User: The target is a bacterial PTS EIIA type-4 domain-containing protein: MTGIVICHKSLAFDLIETASTILGHKEDLHGFSNEKITTEEAVTQIKSLIKTIGDPENVVFMVDLQGGNCWTIAKILTRSHSGYFVLSGVNLPMIFSFLTKKNQLSALDLIHTIEKDAHRGILLEP

The starting binder is a nanobody: QVQLQESGGGLVQAGGSLRLSCAASGTIYKISRAGWYRQAPGKERELVAGISSGGSTNYADSVKSRFTISRDNAKNTVYLQMNSLKPEDTAVYYCAAIFERPAGRLYWGQGTQVTVSS

Predicted starting complex, target first:
């Protein structure tokens, strides 16, 4: 499974670097920013990124905001490819789950697990 | 600033060989993944060959067995050995690379022309 984080500004890169610093790796995880490019340009650039990665059968897009531009870019990419998935509301628990479980789970089990773990990482206290 | 510089293009007769080089500069980070793309006039840019950090390779069907991608991590350089060249291989060849940082950002070279005469 390959993960591509798509966010506004530098957020995707900062999330990945933070996770890498804590976990010691960022294998199969890539970032992309929609800054100063059109939706069409972003889709084209991400297609080139996917091909350069090795044209993986399965990709999960982890985006900042459901309904936002990064989400729209990801949805366009998934429309004609059954192996591509979108998760919105990306956070560190989602990325940690991806990095720690991607080699233990099938593609379908992984995407469901990382969605659940993203929610489990949000806890109101005391 | 990160730069990718292609070299080794030129004019060659059909059946000939060329070796393209793509040298990275302006960064302390190593190439994580790289690929060679080509664009013929009036056509879309297409991936020709790719290579991972671990050395695993992939090729377009049209170039399998004739082209070989390789890398030299010490020089932060990627190569494309092109053998048995055909007129159909005529294109501008572009290097593309992802470095270890920032994760997933794809950088492009300016391109080098390869022309195969019949």
């Amino acid at each position: 499974m390959t993960g591509i984080v798509i966010c506004h500004k530098s957020l995707a890169f900062d999330l990945i670097e933070t996770a890498s610093t804590i976990l010691g790796h960022k294998e199969d995880l890539h970032g992309f920013s929609n800054e100063k490019i059109t939706t069409e340009e972003a889709v084209t650039q991400i297609k080139s990124l996917i091909k350069t990665i090795g044209d993986p059968e399965n990709v999960v897009f982890m985006v900042d905001l459901q309904g936002g531009n990064c989400w729209t870019i990801a949805k366009i990419l998934t429309r004609s490819h059954s192996g591509y998935f979108v998760l919105s509301g990306v956070n560190l628990p989602m990325i940690f789950s991806f990095l720690t479980k991607k080699n233990q789970l099938s593609a379908l089990d992984l995407i469901h697990t990382i969605e659940k773990d993203a929610h489990r990482g949000i806890l109101l206290e005391p | 600033q990160v730069q990718l510089q292609e070299s080794g293009g030129g004019l060659v007769q059909a059946g000939g060989s060329l070796r393209l080089s793509c040298a990275a500069s302006g960064t302390i980070y190593k190439i994580s993944r790289a690929g060679w793309y080509r664009q013929a006039p009036g056509k879309e840019r297409e991936l020709v060959a790719g290579i991972s950090s671990g050395g695993s390779t992939n090729y377009a069907d049209s170039v399998k067995s004739r082209f070989t991608i390789s890398r030299d991590n010490a020089k932060n350089t990627v190569y494309l050995q092109m053998n048995s060249l055909k007129p159909e291989d005529t294109a501008v060849y572009y290097c593309a690379a992802i470095f270890e940082r920032p994760a997933g950002r794809l950088y492009w070279g300016q391109g080098t022309q390869v022309t195969v005469s019949s």

Where do they meet?

Advisor: The target offers a helix bearing Phe13 and Glu17, a loop with Lys26, a strand from Leu29 to Ser33, and another helix with Ser48, Leu49, Thr52 and Ile53. The nanobody meets this surface mainly through CDR3, helped by CDR1 and framework residues. Numbering is sequential along each chain, not by an antibody scheme. Every structure and binding effect here is a computed prediction, not a measurement.

Each trial is compared with the parent sequence, the best design so far, and only improvements are carried forward.

User: The binder's Arg105, in CDR3, rests against the target's Phe13. What does R105Y do?

Advisor: Predicted affinity is essentially unchanged, so the parent sequence stays. Tyr105 also lies against Phe13, suggesting that this contact needs no positive charge.

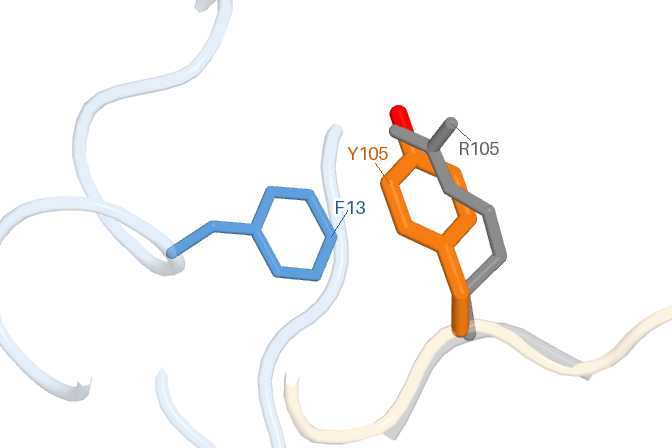
R105Y beside the target's Phe13, with the old side chain gray, the new one orange and target residues blue. Only one of the repeated predictions is pictured each time, with dashes for its possible hydrogen bonds; the text follows the consensus of the predictions, so the two can differ.

User: And R105H, at the same contact?

Advisor: Predicted affinity falls, and the variant has no reliable placement. Histidine may be too short to cover the target's Phe13 as arginine and tyrosine do.

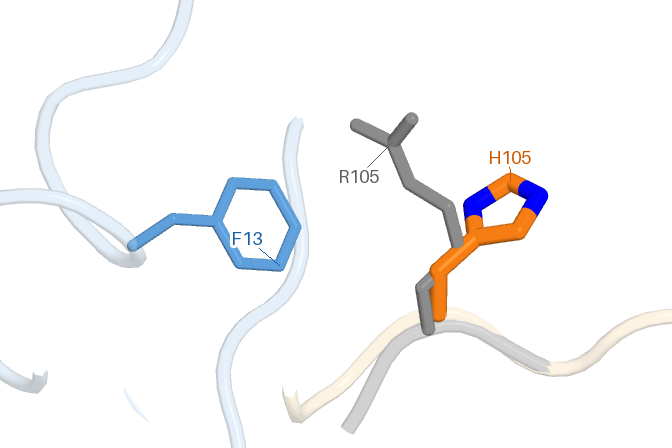
R105H laid onto the earlier pose, with the target's Phe13.

User: The binder's Pro102, also in CDR3, leans on the target's Phe13 too. What about P102I?

Advisor: It decreases predicted affinity and leaves the binding mode uncertain. Isoleucine is hydrophobic as well, but lacks the ring that restricts proline's backbone and may shape this loop.

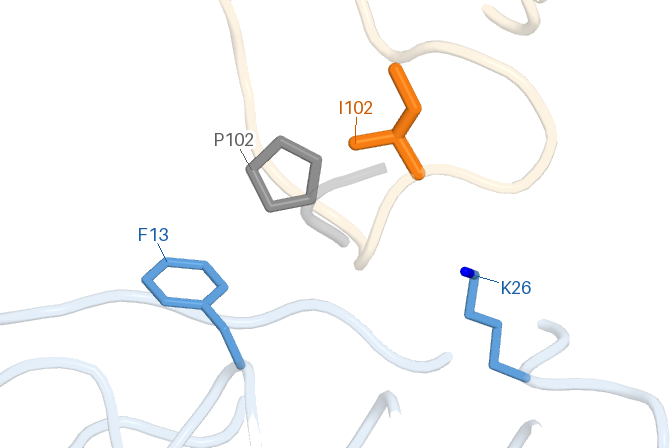
P102I with the target's Phe13 and Lys26.

User: Gly104 in CDR3 only grazes the target's His30, Gly31 and Leu49. How does G104D fare?

Advisor: Predicted affinity falls sharply, with no dependable pose. There may be no room for a side chain, or the loop may need backbone angles that glycine adopts most easily.

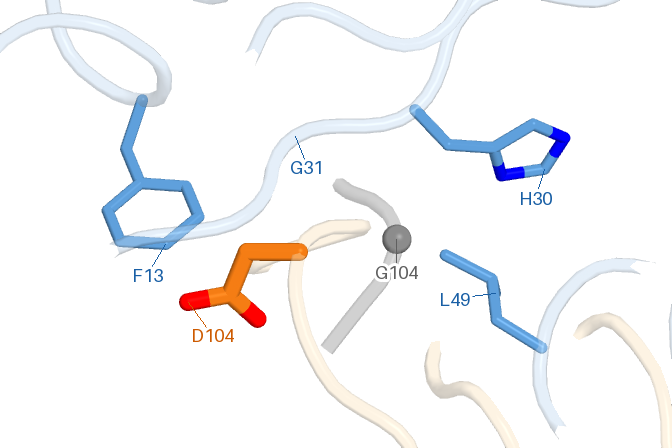
G104D among the target's Phe13, His30, Gly31 and Leu49.

User: The binder's Arg33, in CDR1, touches the target's Ile53 and hydrogen-bonds to its backbone. What happens with R33H?

Advisor: Predicted affinity rises substantially, and this becomes the parent sequence. His33 keeps the packing against Ile53 but gives up the hydrogen bond. A compact ring may fit better than a long, charged chain, though the contacts alone don't explain the gain.

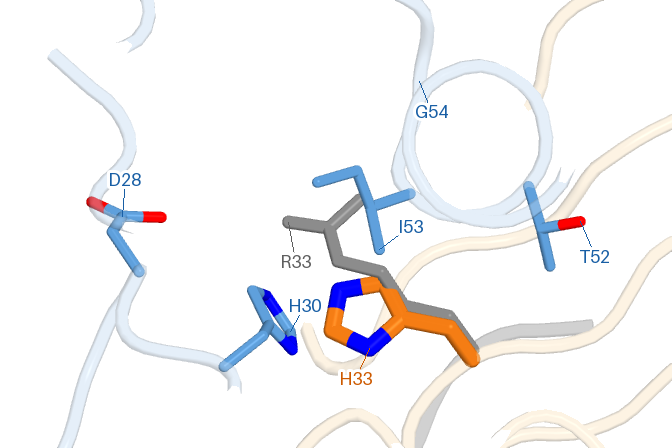
R33H near the target's His30, Thr52 and Ile53.

User: Leu106 in CDR3 sits against the target's Ser48 and Thr52. What follows from L106G?

Advisor: A large decrease in predicted affinity, and no trustworthy pose. Removing the side chain probably leaves a gap against that helix and loosens the loop.

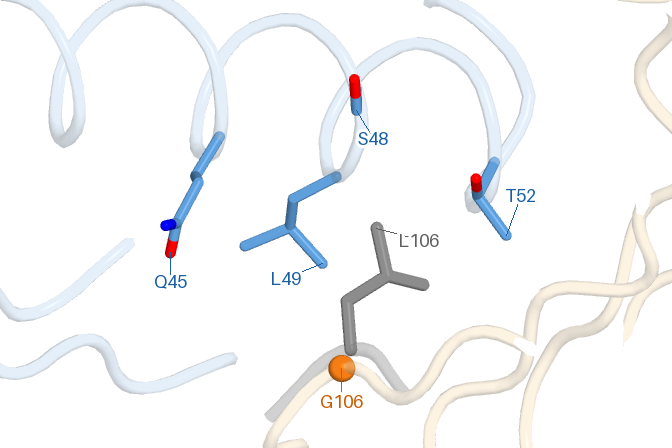
L106G laid onto the earlier pose, with the target's Gln45, Ser48, Leu49 and Thr52.

User: Arg101 in CDR3 lies against the target's Glu17 and forms a salt bridge with it, but is also near the positive Lys26. How about R101G?

Advisor: Predicted affinity falls steeply, and the complex is poorly defined. Losing the salt bridge and packing likely outweighs any relief from repulsion.

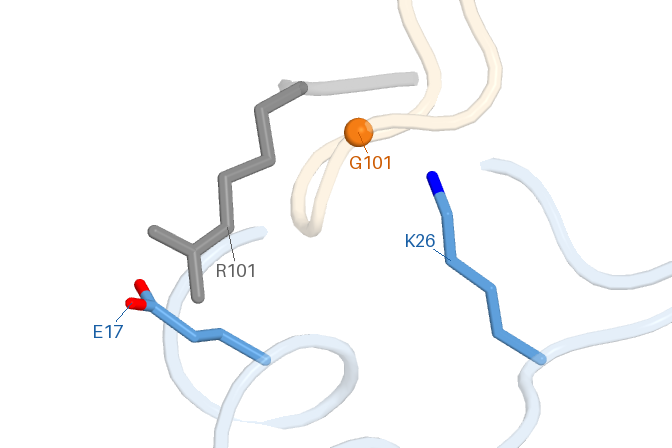
R101G with the target's Glu17 and Lys26.

User: The binder's Ser53, in CDR2, has no lasting contact with the target. What does S53R do?

Advisor: Predicted affinity increases, so the mutation joins R33H in the parent sequence. Arg53 only brushes the target's Glu27. Attraction to the acidic Glu27 and Asp28 is plausible, but no salt bridge appears.

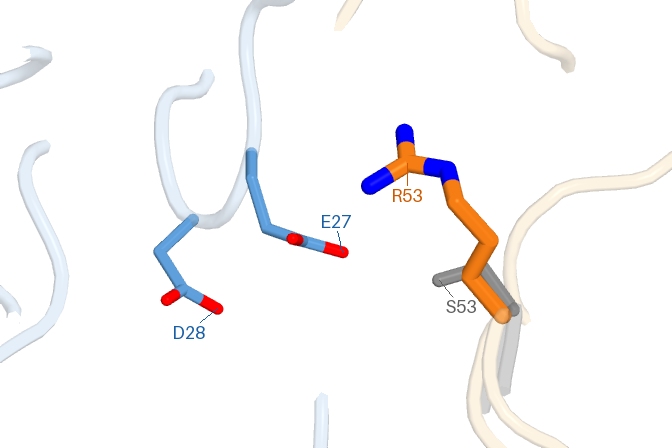
S53R near the target's Glu27 and Asp28.

User: The binder's His33 rests on the target's Ile53. What about H33M?

Advisor: Here predicted affinity decreases greatly, without a settled pose. Methionine could suit an isoleucine neighbour, so the result suggests that hydrophobicity cannot replace histidine's shape or polarity.

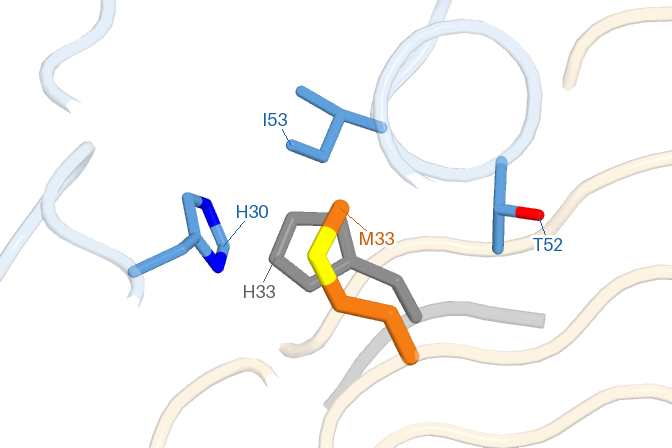
H33M with the target's His30, Thr52 and Ile53.

User: Ile98 in CDR3 contacts the target's Leu49 and Thr52. How does I98V compare?

Advisor: Predicted affinity holds about steady, and Ile98 is kept. The shorter valine only just reaches Leu49, so close packing here seems to contribute little.

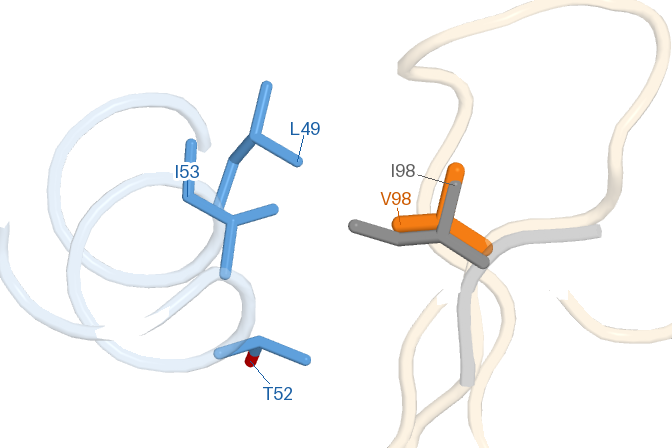
I98V facing the target's Leu49, Thr52 and Ile53.

User: What does P102L do, replacing the binder's proline against the target's Phe13?

Advisor: It brings a large fall in predicted affinity. Leu102 leaves Phe13 and merely skims the target's Lys26, while the binder's Ile98 loses the target's Thr52. As with isoleucine, the loop probably misses proline's constraint.

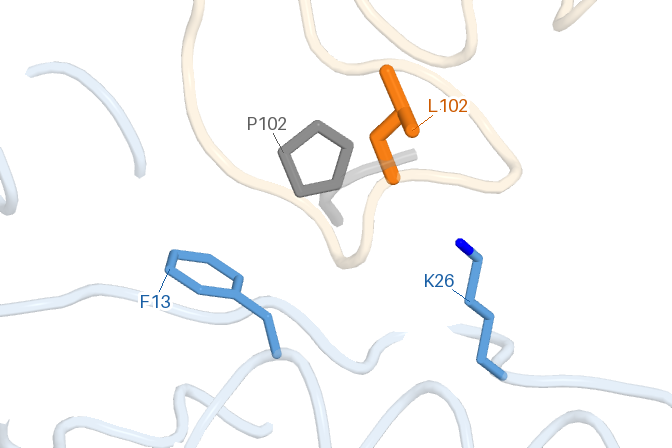
P102L with the target's Phe13 and Lys26.

User: And H33Y, putting a different ring where the binder's histidine meets the target's Ile53?

Advisor: Predicted affinity decreases sharply, and the docking is uncertain. Tyrosine may be too large, and aromatic character alone appears insufficient.

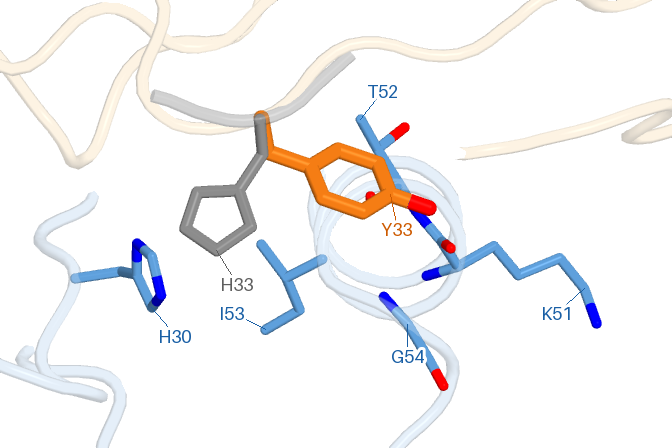
H33Y laid onto the earlier pose, with the target's His30, Thr52 and Ile53.

User: What about H33Q, a polar side chain of similar size at that contact?

Advisor: Predicted affinity falls a long way. Gln33 makes only glancing contact with the target's His30, Thr52 and Ile53. Taken with arginine, methionine and tyrosine, this suggests a preference for a small, flat, polar ring.

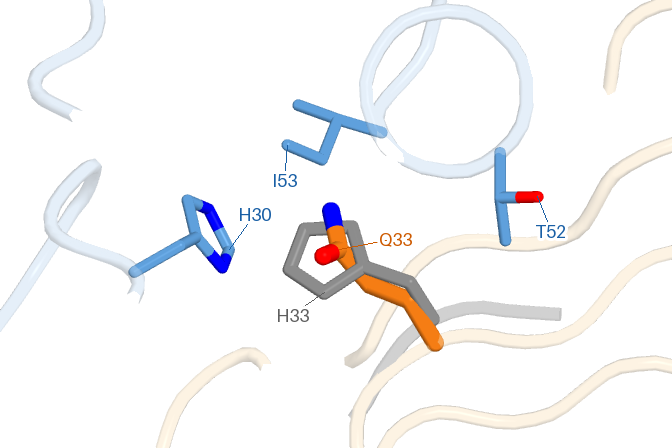
H33Q with the target's His30, Thr52 and Ile53.

User: How does L106Y fare, where the binder's leucine meets the target's Ser48 and Thr52?

Advisor: The decrease in predicted affinity is large, and no convincing pose emerges. Since glycine also does badly, the space seems sized for a medium side chain.

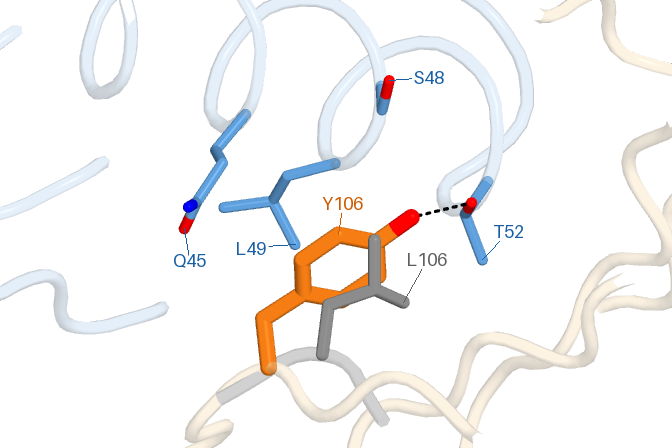
L106Y with the target's Gln45, Ser48, Leu49 and Thr52.

User: What does G104S do, where the binder's glycine passes close to the target's His30, Gly31 and Leu49?

Advisor: Predicted affinity falls heavily. Ser104 now touches the target's Phe13, while the binder's Pro102 loses it. Even a small, neutral side chain seems to rearrange the loop, so aspartate's charge was probably not its only problem.

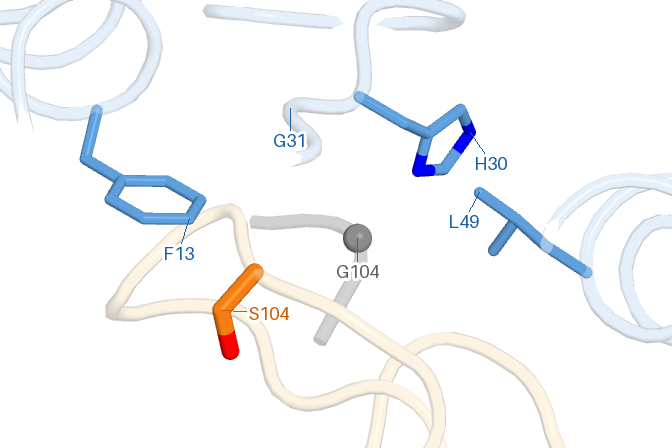
G104S among the target's Phe13, His30, Gly31 and Leu49.

User: Ala103 in CDR3 touches the target's Lys26 and makes a backbone-to-backbone hydrogen bond with its Gly31. What happens with A103D?

Advisor: Predicted affinity rises, and A103D enters the parent sequence. The pose shifts, with Asp103 bonding backbone to backbone with the target's Ser33, further along the strand.

The binder's His33 gains contact with the target's His30, its Leu47 reaches the target's Thr52, and its Arg53 hydrogen-bonds to the target's Lys26 backbone. In exchange, the binder's Tyr37 and Glu100 lose their respective hydrogen bonds with the target's Ser48 and Lys26, and its Ile98 leaves Thr52. The gain probably comes from this overall reseating, since the aspartate itself forms no salt bridge.

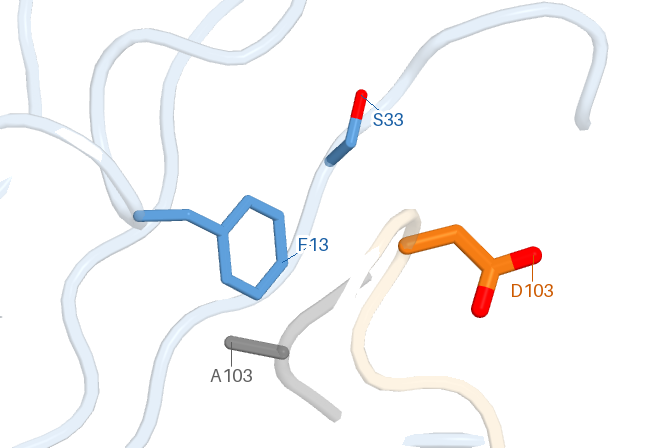
A103D with the old binder laid onto the new pose, beside the target's Phe13 and Ser33.

User: The binder's Arg101 now lies against the target's Phe13 and Glu17, with salt bridges to Asp14 and Glu17. What does R101P do?

Advisor: Predicted affinity decreases greatly. Pro101 keeps no stable contact, and the binder's Arg53 loses a hydrogen bond to the target's Leu29 backbone. Flexible glycine and rigid proline both do poorly, which points to the missing arginine side chain as the cause.

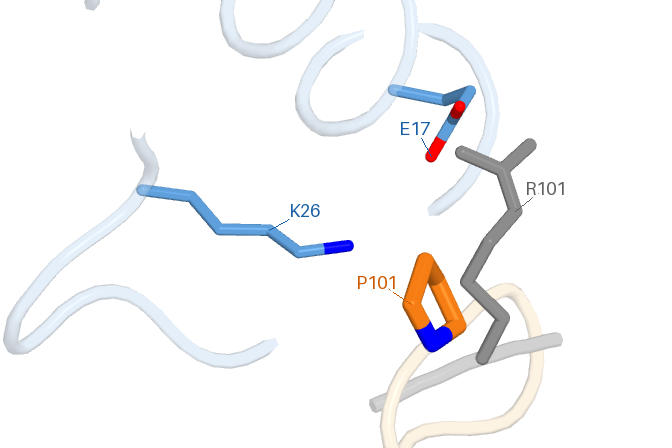
R101P with the old binder laid onto the new pose, beside the target's Glu17 and Lys26.

User: Which design comes out best?

Advisor: The one carrying R33H, S53R and A103D, with a confidently modelled interface and a predicted affinity far above the start: QVQLQESGGGLVQAGGSLRLSCAASGTIYKISHAGWYRQAPGKERELVAGISRGGSTNYADSVKSRFTISRDNAKNTVYLQMNSLKPEDTAVYYCAAIFERPDGRLYWGQGTQVTVSS

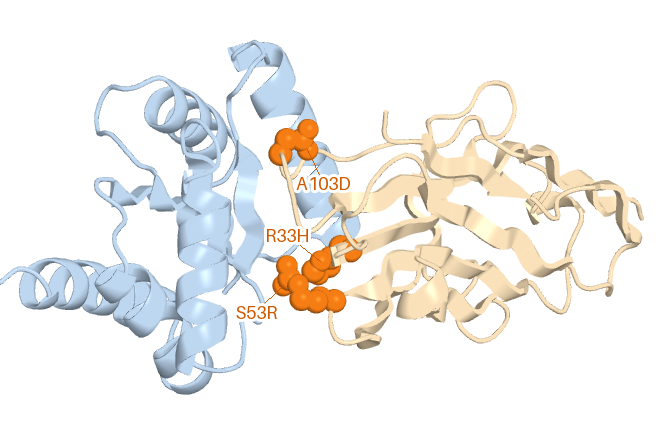
The final complex, with the target pale blue, the binder pale orange and side chains that differ from the start as orange spheres.

User: What does this target want from a binder?

Advisor: The predictions favor arginine at binder position 101, reaching the target's acidic Asp14 and Glu17. They also favor histidine at 33 against the target's His30 and Ile53, and a medium hydrophobic side chain, leucine, at 106 against its Ser48 and Thr52. Arginine at binder position 53 helps, ending up bonded to the target's backbone at Lys26 and Leu29, as does aspartate at 103, whose backbone pairs with the target's Ser33.

In the final model, the binder's Tyr37 and Leu47 also hold the target's Thr52, and its Glu100 forms a salt bridge with the target's Lys26, though no trial mutates these positions. The binder's Arg105 has moved to the target's Phe32, Ile37 and Gln45, and hydrogen-bonds to the backbone of its Glu35 and Lys36.

Before the pose shifts, the predictions favor keeping the binder's Pro102 and Gly104, probably for loop shape, and tolerate valine at 98 and tyrosine at 105. They argue against histidine at 105, stripping the arginine from 101, making 106 much smaller or larger, and swapping His33 for a longer or bulkier side chain.